# Reshaping a minibinder against a NUMOD4 motif

The starting design was a 72-residue minibinder that laid its first helix against the target, a NUMOD4 motif from Bacillota.

Target sequence: MNYLMLDKDDITKSYGKISKKELLKELDFKEYQLVSFLNNQGVFREKYILVEDDEKDGILIGEVTGKKARKYYATRDGRFYIKWASGCITELYPFPKKRGNETIAVIRFNRKERYAKNLIASLFIKEMNKSDFVILKDGNWENISVENLEIISQKEYRSISRKKEQKKVGKFINNQLFKKYSSAWDASKDLCISYQTVIDYCYNTVKDPKQDLRWI

Starting binder sequence: SLRAAEAEYDELDDRLFTLLNKKAKYEKIVRPSGGGTPRDKILQRLAAILQPMIEATEARMRYVQALIDALQ

Modelled complex:
């Protein structure tokens, strides 16, 4: 049996699931103590109200009426499905599309394509505006569960992208790390050599090198 | 007619969903192993066969959409 962890101050926010076994272990409870805790709406980890996971159909994200009536649903674990008027259920799989050097999961329904991560974030985290960006905490484009998503500002997104693109440089002496640099620019300034020369050292393209510089 | 074009577009959209969904499912199953097993190699080939069918369906949908736009 699983429980949903809902924000104690906003029960429309879910932070994931926890099993009964994990609850008993973390709280060091016997089963009757857990029942009492839940019945008294105990606050878990100082933040969450626990409710039984009722295996709902997810959130309705679209509908077609008429002859081929159907409803489209999304769940907080990043899955999508169609409920047909017949009662049949079809899982809807996102497909990959390239955007520059990145792969992005795309979902198509009701004649429109959408970035799947943006849809999940807007449904289960908060309503998004034009300056909001969705990042994947583990960097895996296929993992679009709510727990792996974070909504950040455009300013914050540019700052993270800049840091990720900066490779750190190490100066080694006798195969031991002597000094660290946050970037090749910092190393070039300290060592009084050009930025490109630092790059060439780190890629081992310098003929007769006078220093041992490496990416770290 | 407009009604006939819109009905064809809806059928093409249903076909595109089926093809995309099968291809995406097969690719998802294969992705962890990279196609290292005989079963995964079969699924990779099936996904590859679906790609030209998807492209043909998309091309037909673009044509039918243009027809709908012209009839409005």
């Amino acid at each position: 049996m699983n429980y949903l962890m809902l924000d104690k101050d906003d029960i429309t926010k879910s932070y994931g699931k926890i099993s009964k076994k994990e609850l008993l272990k973390e709280l060091d409870f016997k089963e009757y103590q857990l029942v009492s805790f839940l019945n008294n709406q105990g606050v878990f980890r100082e933040k969450y109200i626990l409710v039984e996971d009722d295996e709902k159909d997810g959130i309705l994200i679209g509908e077609v009426t008429g002859k081929k009536a159907r409803k489209y649903y999304a769940t907080r674990d990043g899955r999508f499905y169609i409920k047909w008027a017949s009662g049949c259920i079809t899982e809807l799989y996102p497909f990959p599309k390239k955007r520059g050097n990145e792969t992005i999961a795309v979902i198509r329904f009701n004649r429109k394509e959408r970035y799947a991560k943006n849809l999940i974030a807007s449904l289960f985290i908060k309503e998004m505006n034009k300056s909001d960006f969705v990042i994947l905490k583990d960097g895996n484009w296929e993992n679009i569960s709510v727990e792996n998503l974070e909504i950040i500002s455009q300013k914050e997104y540019r700052s993270i992208s800049r840091k990720k693109e900066q490779k750190k440089v190490g100066k080694f002496i006798n195969n031991q790390l002597f000094k660290k640099y946050s970037s090749a620019w910092d190393a070039s300034k300290d060592l009084c050599i050009s930025y490109q020369t630092v790059i060439d050292y780190c890629y081992n393209t310098v003929k007769d090198p006078k220093q041992d510089l490496r990416w770290i | 007619s407009l009604r006939a074009a819109e009905a064809e577009y809806d059928e093409l959209d249903d076909r595109l969903f089926t093809l995309l969904n099968k291809k995406a499912k097969y690719e998802k199953i294969v992705r962890p192993s990279g196609g290292g097993t005989p079963r995964d190699k079969i699924l990779q080939r099936l996904a590859a066969i679906l790609q030209p069918m998807i492209e043909a369906t998309e091309a037909r949908m673009r044509y039918v959409q243009a027809l709908i736009d012209a009839l409005q």

The binder's acidic D10, D13 and D14 paired with a basic target patch formed by K68, R70, R108 and R111. Farther along, the helix covered target L92, Y93 and F95, then reached W141 and E142. Every structure and effect on binding here was a computational prediction, and none was measured.

## 1. L16D/M61D

Binder L16, in helix 1, rested against target R108, which M61 in helix 2 only grazed. For this binder, L16D/M61D was predicted to hinder binding severely, and the starting design remained the incumbent.

No reliable pose emerged. Aspartate might seem a natural partner for arginine, but it removes nonpolar surface and favors helices poorly. Either swap could have been responsible.

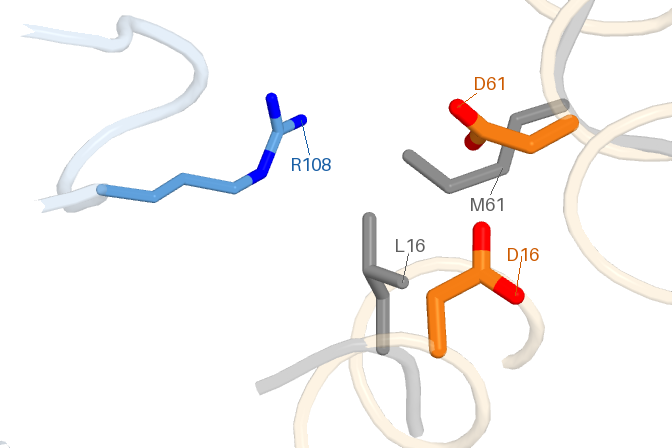
L16D/M61D laid onto the earlier pose beside target R108, with old side chains gray, new ones orange and target residues blue. In every panel, a dashed line is a polar contact in that particular model; the discussion ignores those that don't recur across predictions.

## 2. F17N

Binder F17, midway along helix 1, lay against target I82 and L92. Variant F17N was predicted to be strongly affinity-enhancing and became the incumbent.

N17 gave up that packing and hydrogen-bonded to target R108. A compact polar group probably suited the arginine's surroundings better than a bulky ring.

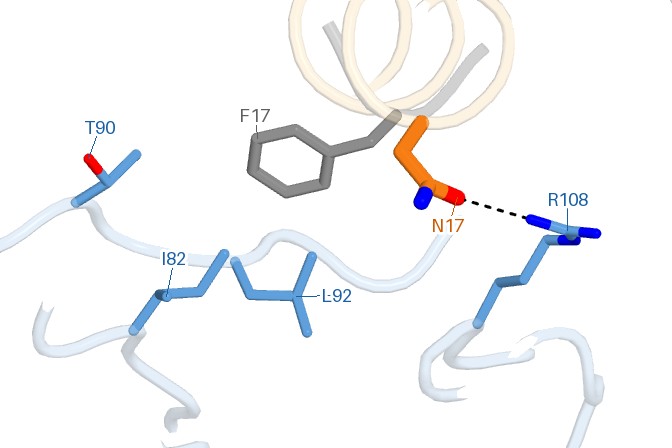
F17N with target I82, T90, L92 and R108.

## 3. D14W

Binder D14 formed salt bridges with target K68 and R70. With D14W, the binder was expected to bind less readily, so the swap was dropped.

The tryptophan leaned on K68, but that packing apparently could not repay the lost charge pairing. Binder E58 also came near the like-charged target E113.

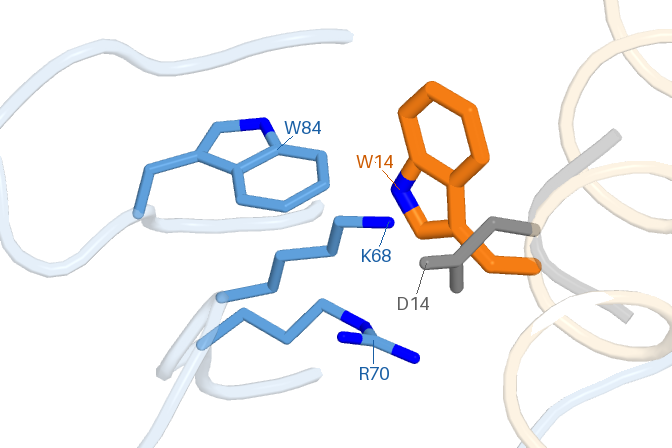
D14W with target K68, R70 and W84.

## 4. L16F/L20Q

Binder L16 and L20, a helical turn apart, touched target R108 and F95 respectively. In the prediction, the L16F/L20Q variant performed far worse than the incumbent.

Both new residues kept those partners, but the pose shifted. Extra bulk at 16 or a polar amide against F95 may have disturbed the fit.

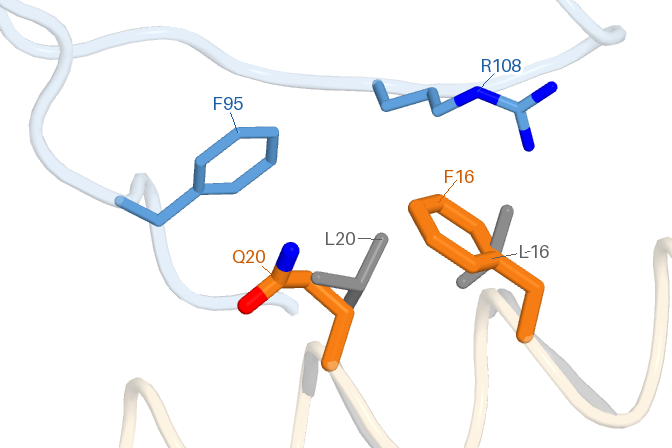
L16F/L20Q with target F95 and R108, the old binder laid onto the new pose.

## 5. E27D

Binder E27, in helix 1, just brushed target P96. E27D left the modelled hold on the target about as it was, and the incumbent stayed.

The shorter side chain made no lasting contact, suggesting that the touch on P96 mattered little. Binder E58 again approached target E113, here without evident cost.

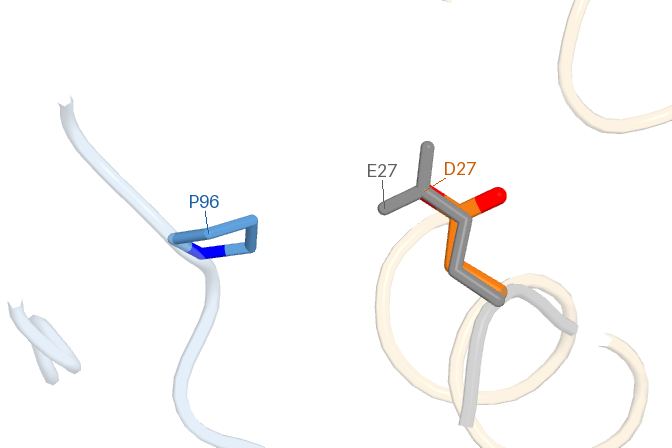
E27D with target P96.

## 6. D14W/R31N

Binder D14 paired with target K68 and R70, while R31 lay against target W141 and E142 and formed a salt bridge with the latter. D14W/R31N was predicted to hinder binding greatly.

The binder could not be placed with confidence. D14W alone had cost less, so losing the charge pair at 31 plausibly added to the damage, weakening both ends of the interface.

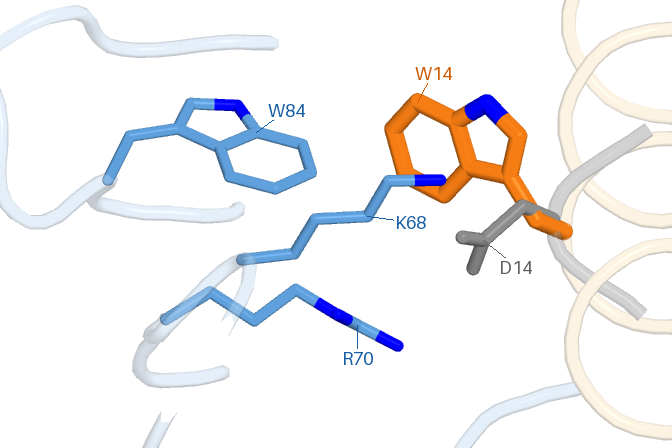
The D14W swap of this pair, with target K68, R70 and W84.

## 7. Y9L/I42R

Binder Y9 sat against target R111, while I42 in helix 2 had no consistent target partner. Variant Y9L/I42R was computed to be affinity-enhancing, and both swaps joined F17N in the incumbent.

L9 still touched R111, binder D13 regained its packing against that arginine, and R42 stayed off the target. The smaller leucine may have let R111 settle more snugly, but neither swap was tested alone.

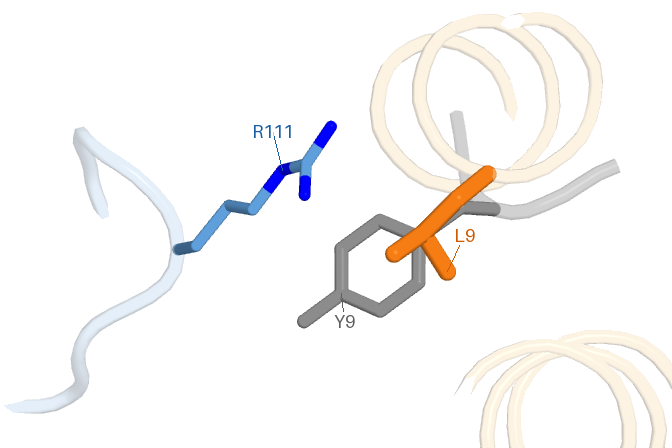
Y9L with target R111.

## 8. K41F

Binder K41, in helix 2, made no sustained contact with the target. Carrying K41F, the binder was predicted to bind less readily than the incumbent.

F41 found no partner either, so the contacts did not explain the loss.

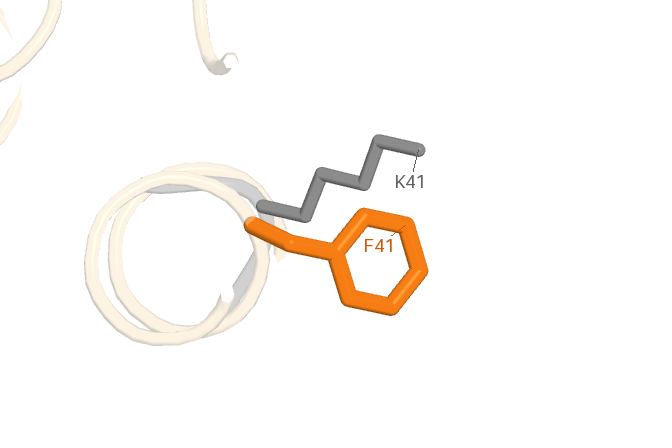
K41F, with no target residue near enough to draw.

## 9. L20I

Binder L20 rested on target F95. The L20I variant was predicted to perform on par with the incumbent and was not carried forward.

Isoleucine met the same ring, suggesting that either aliphatic shape could serve there.

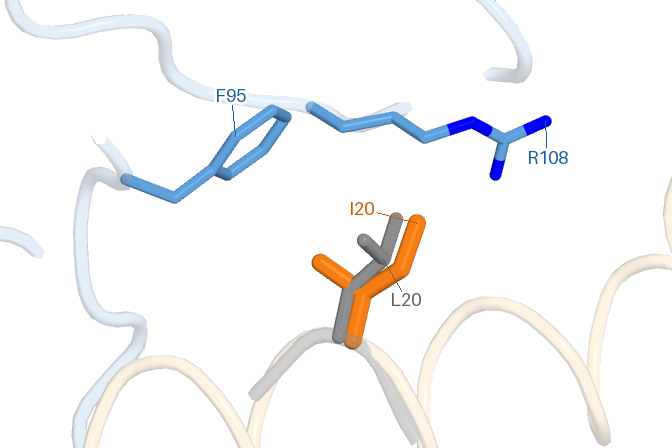
L20I with target F95 and R108.

## 10. I29H

Binder I29, late in helix 1, had no regular contact with the target. I29H left the computed hold looser than the incumbent's.

Histidine only skimmed target Y93, which hardly explained the decline. The isoleucine may have supported the binder's own fold.

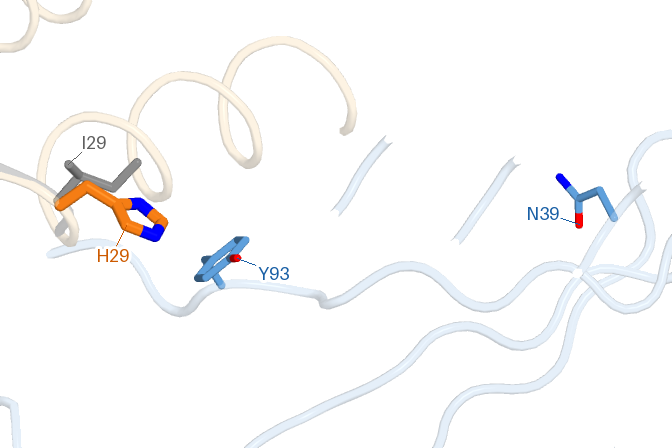
I29H with target N39 and Y93.

## 11. D13E

Binder D13 formed a salt bridge with target R108 and nestled against R111. D13E was predicted to hinder binding sharply, and D13 was kept.

Glutamate preserved both contacts and added a hydrogen bond to the R111 backbone, so the contacts alone gave no explanation. Its extra methylene may have strained a closely spaced arrangement.

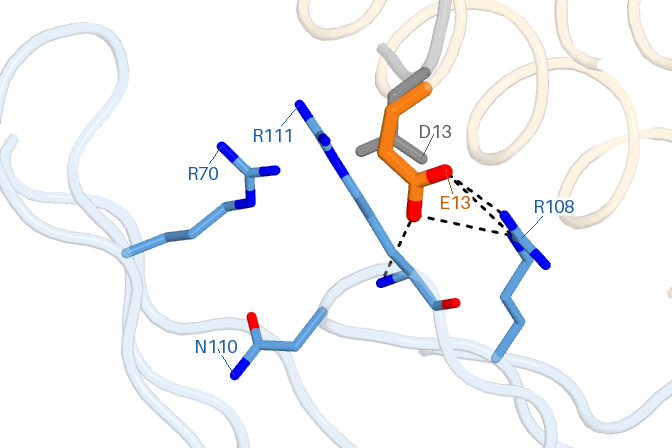
D13E with target R70, R108, N110 and R111.

## 12. E27Q/Q44K

Binder E27 lightly touched target P96, and Q44 in helix 2 lacked a steady partner. Variant E27Q/Q44K was modelled as affinity-lowering and was set aside.

Contacts at both positions were unchanged. Each swap made the binder more positive, which might have been unfavorable against a basic site.

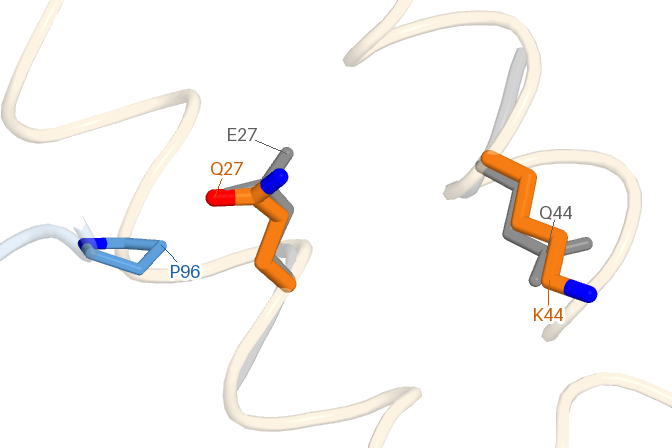
E27Q/Q44K with target P96.

## 13. K25F

Binder K25, in helix 1, lay along target Y93. With K25F, the binder was expected to engage the target less readily than the incumbent.

Phenylalanine also met Y93. Lysine's flexible chain perhaps fitted the ring more easily while leaving its charged tip in water.

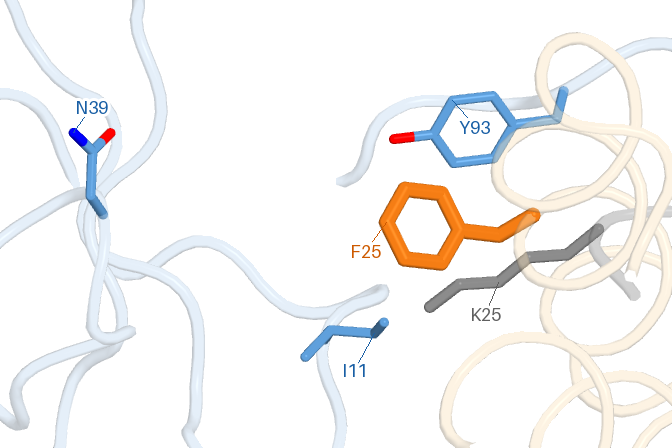
K25F with target I11, N39 and Y93.

## 14. K23R/E27Q

In helix 1, binder K23 had no persistent target contact, and E27 grazed target P96. By computation, the K23R/E27Q variant performed worse than the incumbent.

Neither position changed partners. Both designs containing E27Q declined, whereas E27D was neutral, hinting that negative charge at 27 was useful. However, E27Q was never tested alone.

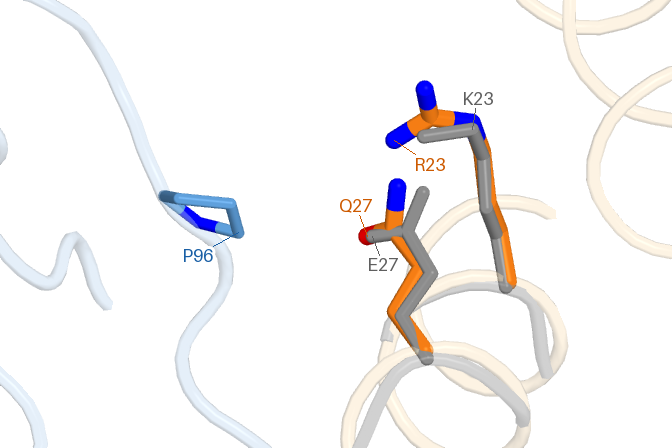
K23R/E27Q with target P96.

## 15. N21I

Binder N21 hydrogen-bonded to the backbone of target E91 and Y93 and sat against L92. N21I left the predicted hold far looser than the incumbent's.

No dependable pose was found. An isoleucine side chain cannot form hydrogen bonds, so the swap likely removed an anchor that positioned the helix.

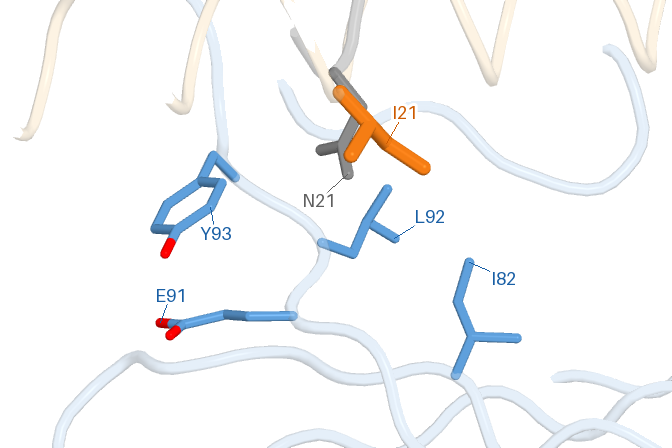
N21I with target I82, E91, L92 and Y93.

## The final design and what the target favored

The best design carried Y9L/F17N/I42R. It had a confidently modelled interface and was predicted to bind far better than the start.

Final binder sequence: SLRAAEAELDELDDRLNTLLNKKAKYEKIVRPSGGGTPRDKRLQRLAAILQPMIEATEARMRYVQALIDALQ

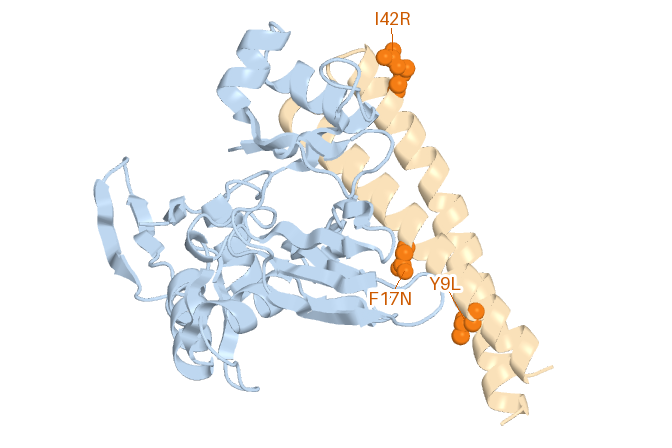
The whole final complex, with the target pale blue, the binder pale orange and the side chains changed by Y9L/F17N/I42R as orange spheres.

The predictions favored a helix presenting acids to the target's basic patch. Binder D10 paired with target R111, E11 with K68, D13 with R108, and D14 with K68 and R70. Length mattered as well as charge, since position 13 strongly preferred aspartate to glutamate.

At the center they favored asparagines over the hydrophobic residues tried, with binder N17 bonding to target R108 and N21 to the target backbone. Aliphatic side chains served nearby: L16 against target R108, leucine or isoleucine at 20 against F95, and L9, tested only alongside R42, against R111. Binder A24, K25 and K28 covered target Y93, and R31 paired with target E142.

The predictions argued against aromatic residues at binder positions 14, 17 and 25, and against the paired swaps that replaced L16. They also gave reason for caution outside the main interface, where swaps at 29 and 41 lowered predicted binding.